Student: The target is competence protein ComFC from Corynebacterium, possibly just one domain of it. The site covers a helix and the neighbouring strands and loops.

Target sequence: MDRILITEAIRSREDFYGALGRLRSNAAGAPHNLDDLADFLREQHIQAIIAADFDLEQDDLSRISSVLEDQGVALVR

Starting antibody Fv: VH: QVQLVQSGAEVKKPGASVKVSCKAFGYTFTDFNIHWVRQAPGQGLEWVGWIIIYLGRTNYAQKFQGRVTMTRDTSISTAYMELSRLRSDDTAVYYCARFNWRLQGFDIWGQGTMVTVSS VL: DIQMTQSPSSVSASVGDRVTIACRASESIFNVLNWYQQRPGKAPQLLIYAASSLQSGVPSRFSGSGSGTDFTLTINSLQPEDFATYYCQQTFATPNTFGGGTKLEIK

Modelled complex:
Amino acid sequence: MDRILITEAIRSREDFYGALGRLRSNAAGAPHNLDDLADFLREQHIQAIIAADFDLEQDDLSRISSVLEDQGVALVR
Amino acid sequence: QVQLVQSGAEVKKPGASVKVSCKAFGYTFTDFNIHWVRQAPGQGLEWVGWIIIYLGRTNYAQKFQGRVTMTRDTSISTAYMELSRLRSDDTAVYYCARFNWRLQGFDIWGQGTMVTVSS
Amino acid sequence: DIQMTQSPSSVSASVGDRVTIACRASESIFNVLNWYQQRPGKAPQLLIYAASSLQSGVPSRFSGSGSGTDFTLTINSLQPEDFATYYCQQTFATPNTFGGGTKLEIK
Repeated sequence: MDRILITEAIRSREDFYGALGRLRSNAAGAPHNLDDLADFLREQHIQAIIAADFDLEQDDLSRISSVLEDQGVALVR
Repeated sequence: QVQLVQSGAEVKKPGASVKVSCKAFGYTFTDFNIHWVRQAPGQGLEWVGWIIIYLGRTNYAQKFQGRVTMTRDTSISTAYMELSRLRSDDTAVYYCARFNWRLQGFDIWGQGTMVTVSS
Repeated sequence: DIQMTQSPSSVSASVGDRVTIACRASESIFNVLNWYQQRPGKAPQLLIYAASSLQSGVPSRFSGSGSGTDFTLTINSLQPEDFATYYCQQTFATPNTFGGGTKLEIK
């Protein structure tokens, strides 16, 4: 199962993007927006993200979660 | 008060279509997703599908693929489920439910809409 | 699809009893499991999310436990209003599948 474990604190969509970039590619490959996030998830074949310290504001949460759901990526917190 | 209010009961003949509405009150409609769940008389809960309200994207259970369409109108905070080519085993109560990402659970449910399919 | 198996399908119990309901997933869903209560003629209501977290307004006699594939709902000191049907549900993956339900009846 292709999954990513994020242990650092995630408080914004930029935190989330940065964490993904560091774990699956260099910082130059990190998502920069929601469309990039969708492409990143699909291209990396990610099935689940396990996030130990995840607390987004409602706006960021709804946007990120919508992209995760659309791409079929599970979020475990 | 946060609630989902569904349209009234429907009686349909086999082969017809039904469209059930689900109107949201008391929260920002585009911040949450809507799932549809049905329950045949005396039976358990069956997941039908979801609509991502923000994106307008949908996903349906395999057995409903090709017969169900979920839509929404954000200007009136209303989600819809339309089921076509009805048959007698589609007789059920249809619920809409709000998916809350913080809980990853259905924290608000509509009251249910009885759809009866009989000749 | 992830299959959710609930047991028992029904249970008879008395007020004051402790009741335990089991739910098993066909593959790991981590802790992404919910429990719902459905009273006759009513819509389901969320009791427990994330396997063990109580939804707001749910009495502390309800508790949930488990992770991975095996989960349990426990009702301590059963009350008259607890006679209902209980469903587990996974929301880890689409489709979001439910268990078959456990009907709790008064003895």

Tutor: All the structures and binding outcomes here are computed, and none comes from an assay. Residues are numbered sequentially along each chain, not by an antibody scheme.

Student: The first step is heavy-chain L to Q at position 55. Is that an improvement?

Tutor: No, a large predicted regression. In CDR-H2, the leucine rests against target S66 and D70. Glutamine gives no reliable binding pose, perhaps because a flexible polar side chain replaces that packing poorly. The starting design stays.

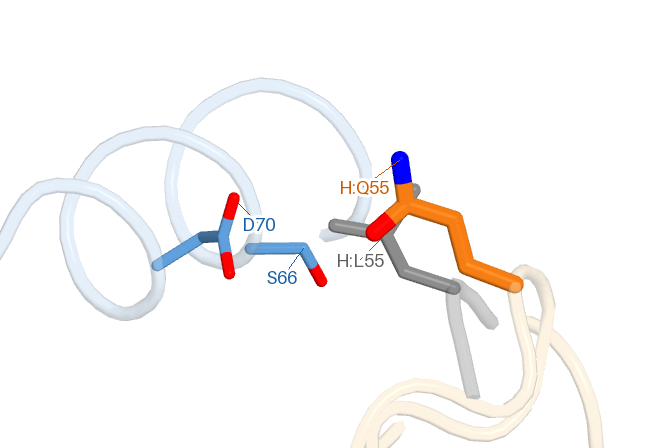
Heavy-chain L to Q at position 55, with the old side chain gray, the new one orange, and target S66 and D70 blue. Each close-up shows one of several predicted models, with close polar atoms joined by dashes; the description keeps to bonds found in a majority of the models.

Student: Should light-chain V to E at position 32 bind worse than the best design so far?

Tutor: Yes, it is expected to bind far worse. This CDR-L1 valine only grazes target L75 and V76, and with glutamate the complex becomes uncertain. A charge beside those nonpolar residues probably loses water without gaining a partner.

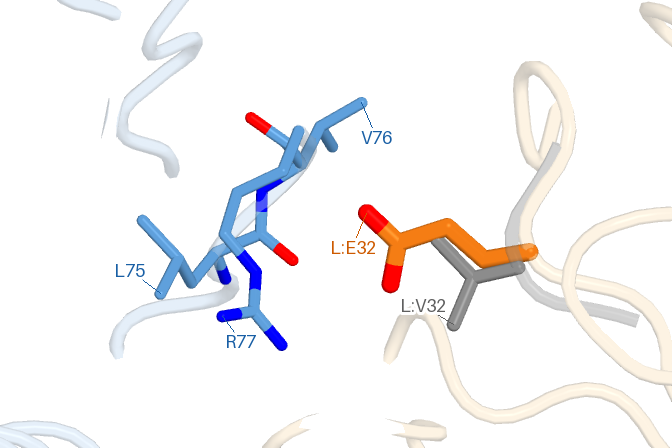
Light-chain V to E at position 32, laid onto the earlier design's pose, with target L75, V76 and R77.

Student: Is heavy-chain W to Y at position 101 enhancing, neutral or detrimental?

Tutor: Strongly enhancing in the prediction, so it is carried forward. In CDR-H3, tryptophan lies against target L61, S65 and E69. Tyrosine meets L61, S62 and S65, hydrogen-bonds to S66 and keeps the backbone bond to R77. Its smaller, hydroxyl-bearing ring may suit this serine-rich helix face. Elsewhere, heavy-chain D31 gains a salt bridge to target R63, while heavy-chain R102 loses its hydrogen bond to target Q58.

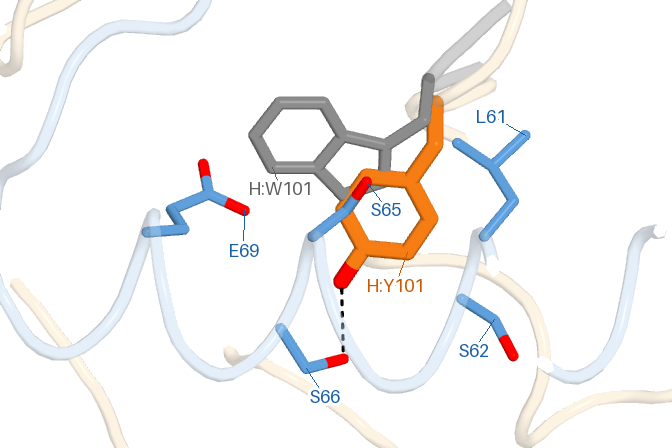
Heavy-chain W to Y at position 101, with target L61, S62, S65, S66 and E69.

Student: Can you tell me whether heavy-chain I to Y at position 52 improves or worsens binding?

Tutor: It greatly worsens predicted binding. The CDR-H2 isoleucine nestles against target S66, E69 and D70. The tyrosine variant cannot be placed with confidence, which suggests too little room for a long, rigid ring.

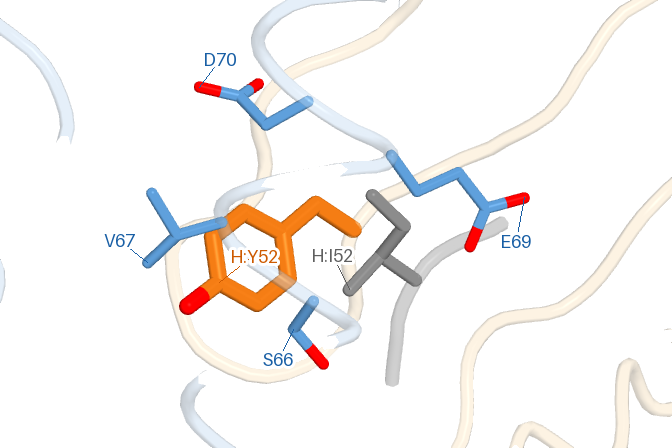
Heavy-chain I to Y at position 52, with target S66, V67, E69 and D70.

Student: Does heavy-chain L to Y at position 55 help or hurt?

Tutor: It hurts modelled binding. Leucine touches both target S66 and D70, whereas tyrosine keeps only S66. Since glutamine also fares badly, a compact nonpolar side chain seems to fit best.

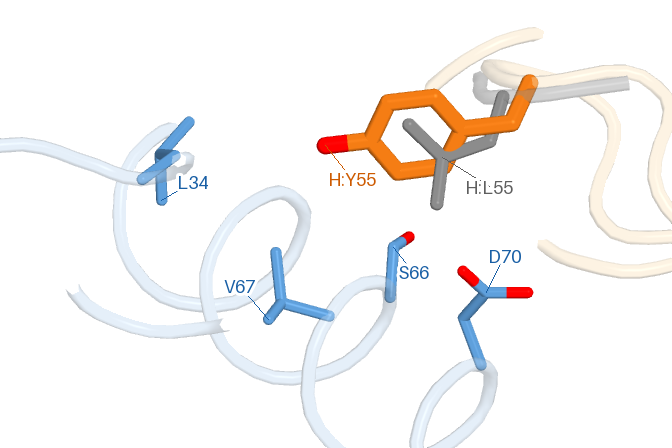
Heavy-chain L to Y at position 55, with target L34, S66, V67 and D70.

Student: Is heavy-chain R to M at position 57 an improvement?

Tutor: No, computed binding falls sharply. This CDR-H2 arginine lies against target D70 and forms a salt bridge with it. Methionine is also long but has no charge, and it yields no dependable pose, so the charge pairing probably matters.

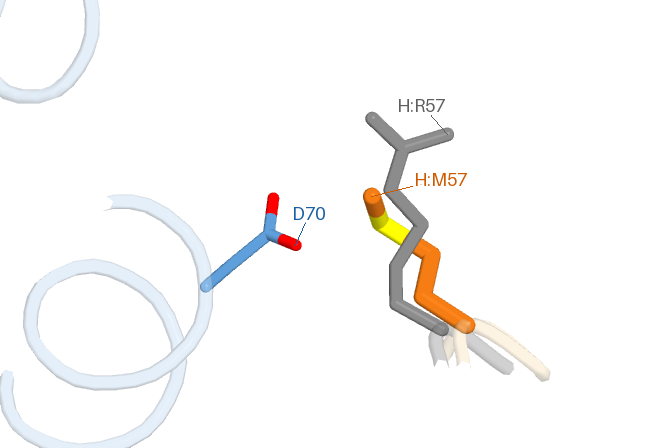
Heavy-chain R to M at position 57, laid onto the earlier design's pose, with target D70.

Student: Should light-chain V to L at position 32 bind worse than the best design so far?

Tutor: No, it is predicted to bind better, and it is kept. Like valine, leucine only brushes target L75 and V76, so its own contacts don't explain the gain. Nearby, light-chain F30 picks up target M1, while light-chain F92 loses target V76.

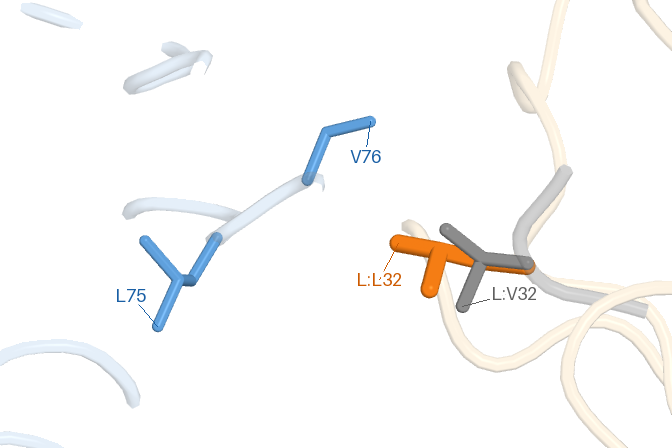
Light-chain V to L at position 32, with target L75 and V76.

Student: How would you classify heavy-chain W to Y at position 50?

Tutor: Strongly detrimental to predicted affinity. The CDR-H2 tryptophan presses against target E69, and tyrosine leaves the binding arrangement unresolved. Its shape or projecting hydroxyl may sit poorly there, though that is only an inference.

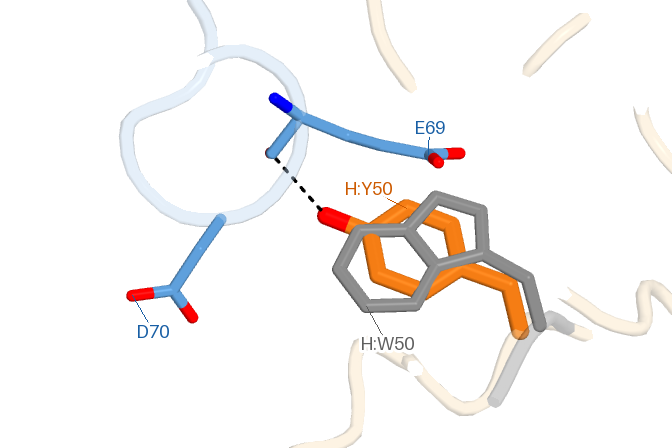
Heavy-chain W to Y at position 50, with target E69 and D70.

Student: The next step is heavy-chain Y to W at position 101. Does that improve or worsen binding?

Tutor: It worsens modelled binding greatly. Restoring tryptophan gives up target L61, S62 and the S66 hydrogen bond, keeping S65 and the R77 backbone bond and adding contact with E69. Heavy-chain H35 gains a hydrogen bond to target E69, and light-chain F92 loses target M1. The preference for tyrosine thus holds in both directions.

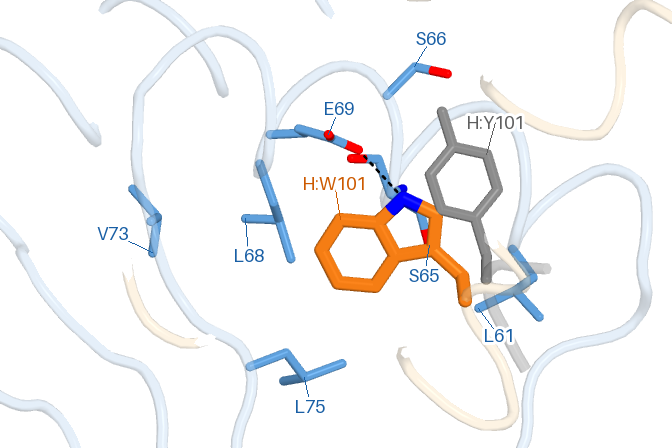
Heavy-chain Y to W at position 101, with target residues including L61, S65, S66 and E69.

Student: Does heavy-chain Y to N at position 54 help or hurt?

Tutor: It hurts badly in the prediction. The CDR-H2 tyrosine leans on target R63, and asparagine trades that for a hydrogen bond to target S66. An aromatic ring offers arginine a broad surface, which a small polar contact apparently cannot replace.

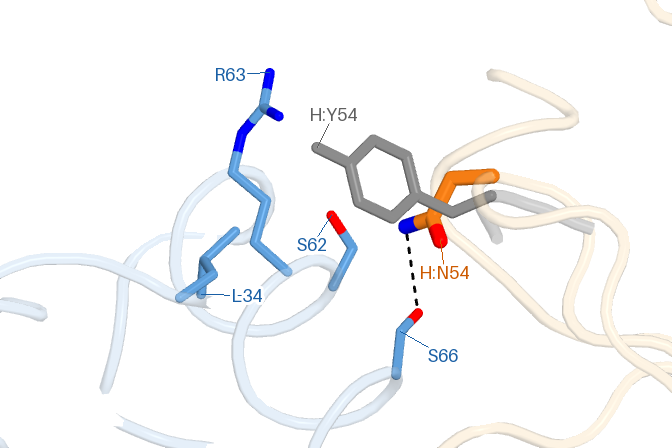
Heavy-chain Y to N at position 54, with target L34, S62, R63 and S66.

Student: Does heavy-chain Y to D at position 54 represent an improvement?

Tutor: No, a large computed regression. Aspartate could in principle pair with target R63, but it scarcely reaches either that residue or target S66. Both short replacements point to the value of the ring's packing.

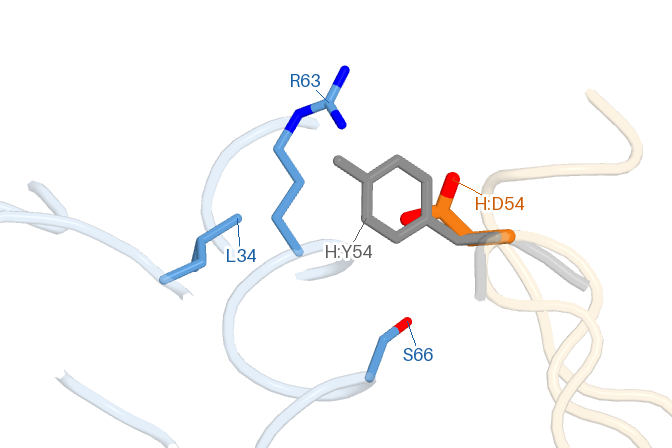
Heavy-chain Y to D at position 54, with target L34, R63 and S66.

Student: Should heavy-chain N to Y at position 33 bind worse than the best design so far?

Tutor: Yes, far worse by prediction. This CDR-H1 asparagine makes only glancing contact with target E69. No convincing pose emerges with tyrosine, possibly because its bulk crowds the helix.

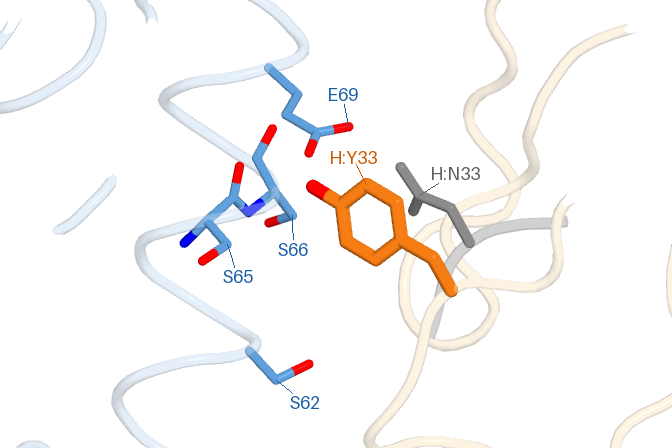
Heavy-chain N to Y at position 33, with target S62, S65, S66 and E69.

Student: Is heavy-chain N to S at position 33 enhancing, neutral or detrimental?

Tutor: Enhancing, as modelled, and this becomes the best design so far. Serine hydrogen-bonds to target E69, as heavy-chain H35 now does too. Heavy-chain W50 adds contact with target D70, and heavy-chain Y54 with target S66, although heavy-chain Y101 loses target L61 and its S66 hydrogen bond. A smaller hydrogen-bond donor may let the glutamate settle in more closely.

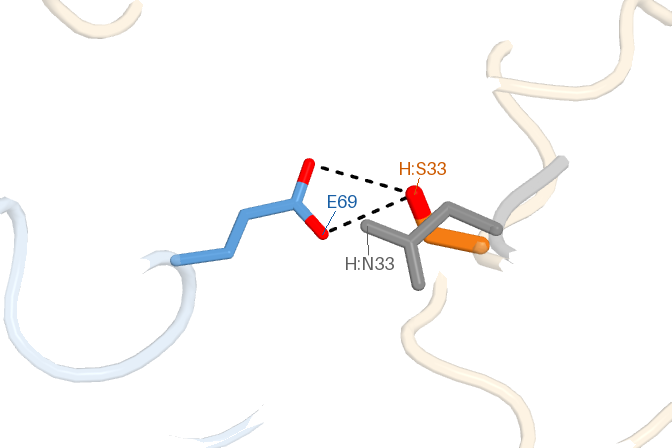
Heavy-chain N to S at position 33, with target E69.

Student: Does heavy-chain D to S at position 31 improve or worsen binding?

Tutor: Neither; the prediction looks neutral, so aspartate stays. From CDR-H1, it hydrogen-bonds to target S62 and forms a salt bridge with target R63, but also sits near the negative target D59. Serine merely skims target Q58 and S62. Lost attraction and relieved repulsion may roughly cancel.

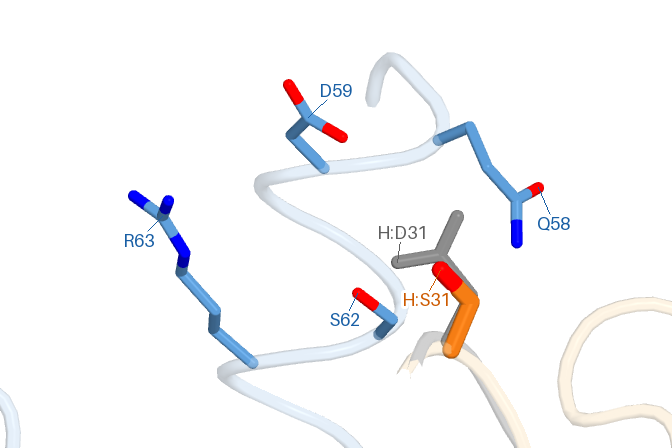
Heavy-chain D to S at position 31, with target Q58, D59, S62 and R63.

Student: Does heavy-chain W to H at position 50 help or hurt?

Tutor: Neither, in computed terms, and tryptophan remains. It covers target E69 and D70, while histidine touches only E69 but adds a hydrogen bond to it. Both have a five-membered ring with an NH group, which might explain why they fit where tyrosine doesn't. However, the tyrosine variant lacks heavy-chain S33, so the comparison is imperfect.

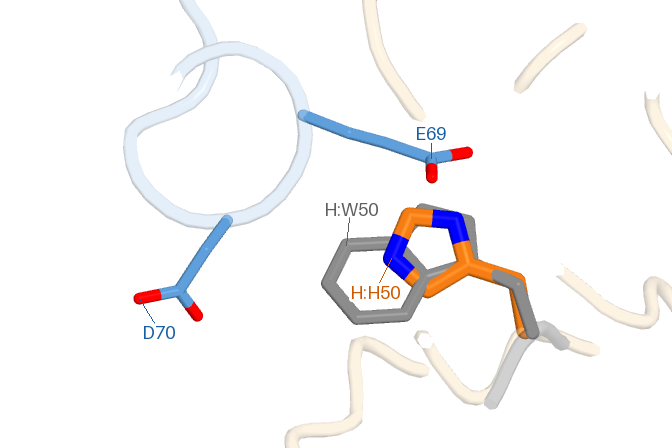
Heavy-chain W to H at position 50, with target E69 and D70.

Student: Is heavy-chain Y to H at position 101 an improvement?

Tutor: No, a predicted regression. Tyrosine now lies against target S65 and E69, hydrogen-bonding to the latter. Histidine keeps that bond and the backbone bond to target R77, but its packing shifts from E69 to L61. The cost may lie elsewhere: heavy-chain D31 and H35 lose their hydrogen bonds to target S62 and E69, respectively, and heavy-chain W50 loses target D70.

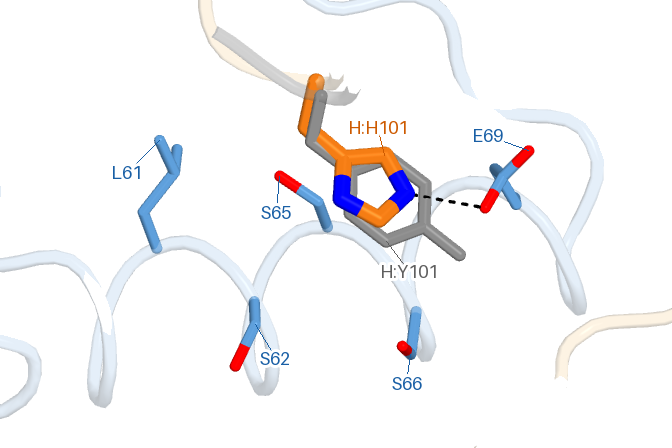
Heavy-chain Y to H at position 101, with target L61, S62, S65, S66 and E69.

Student: Should light-chain F to G at position 92 bind worse than the best design so far?

Tutor: No, it is expected to bind about the same, so phenylalanine stays. This CDR-L3 ring covers target M1, A48 and A74, whereas glycine hardly reaches A74. Light-chain F30 shifts from target I50 to A48, heavy-chain Y54 gains target L34, and heavy-chain R102 loses its salt bridge to target D55. The new packing may offset the losses.

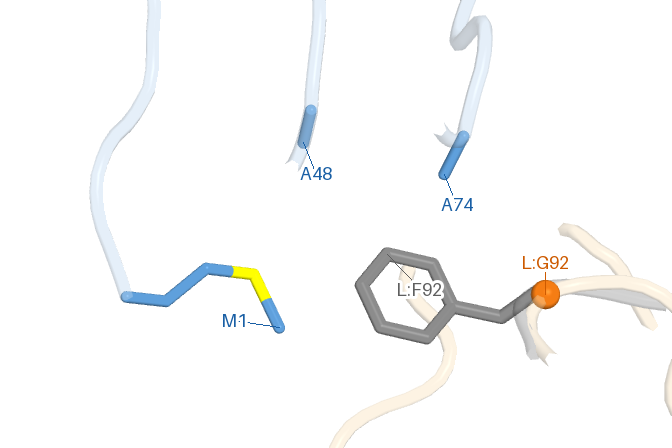
Light-chain F to G at position 92, with target M1, A48 and A74.

Student: Which design ranks best overall?

Tutor: The one combining three mutations: heavy-chain W to Y at position 101, light-chain V to L at position 32 and heavy-chain N to S at position 33. It is predicted to bind far better than the start, with a confidently modelled interface.

Final sequence: VH: QVQLVQSGAEVKKPGASVKVSCKAFGYTFTDFSIHWVRQAPGQGLEWVGWIIIYLGRTNYAQKFQGRVTMTRDTSISTAYMELSRLRSDDTAVYYCARFNYRLQGFDIWGQGTMVTVSS VL: DIQMTQSPSSVSASVGDRVTIACRASESIFNLLNWYQQRPGKAPQLLIYAASSLQSGVPSRFSGSGSGTDFTLTINSLQPEDFATYYCQQTFATPNTFGGGTKLEIK

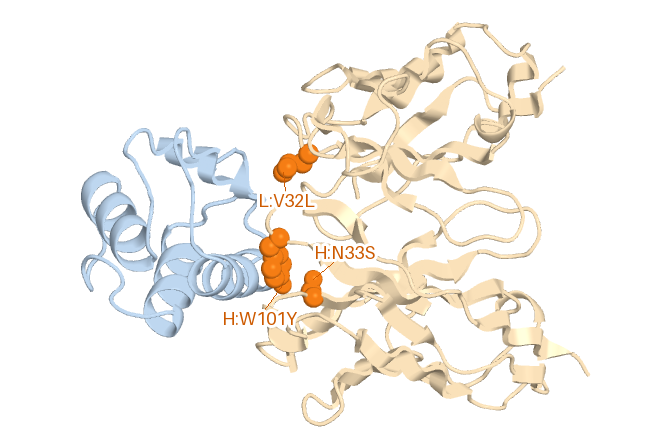
The whole final complex, with the target pale blue, the binder pale orange and side chains that differ from the start as orange spheres.

Student: So what does this target want from a binder?

Tutor: The predictions favor a close fit around target E69 and D70. On the heavy chain, that means hydrogen-bond donors at S33 and H35, a positive charge at R57, branched nonpolar side chains at I52 and L55, and tryptophan or histidine at position 50. Along the same helix, they favor heavy-chain Y54 against target R63, and tyrosine over tryptophan or histidine at heavy-chain position 101.

Beside the target's strands, leucine is preferred at light-chain position 32. Light-chain F30 and heavy-chain R102 and Q104 also make contacts, though no step tests them. Heavy-chain position 31 and light-chain position 92 each tolerate a smaller residue.

The predictions argue against tyrosine at heavy-chain positions 33, 50, 52 and 55, short polar residues at 54, glutamine at 55 and losing the charge at 57. They also disfavor a negative charge at light-chain position 32, beside the target's nonpolar L75 and V76.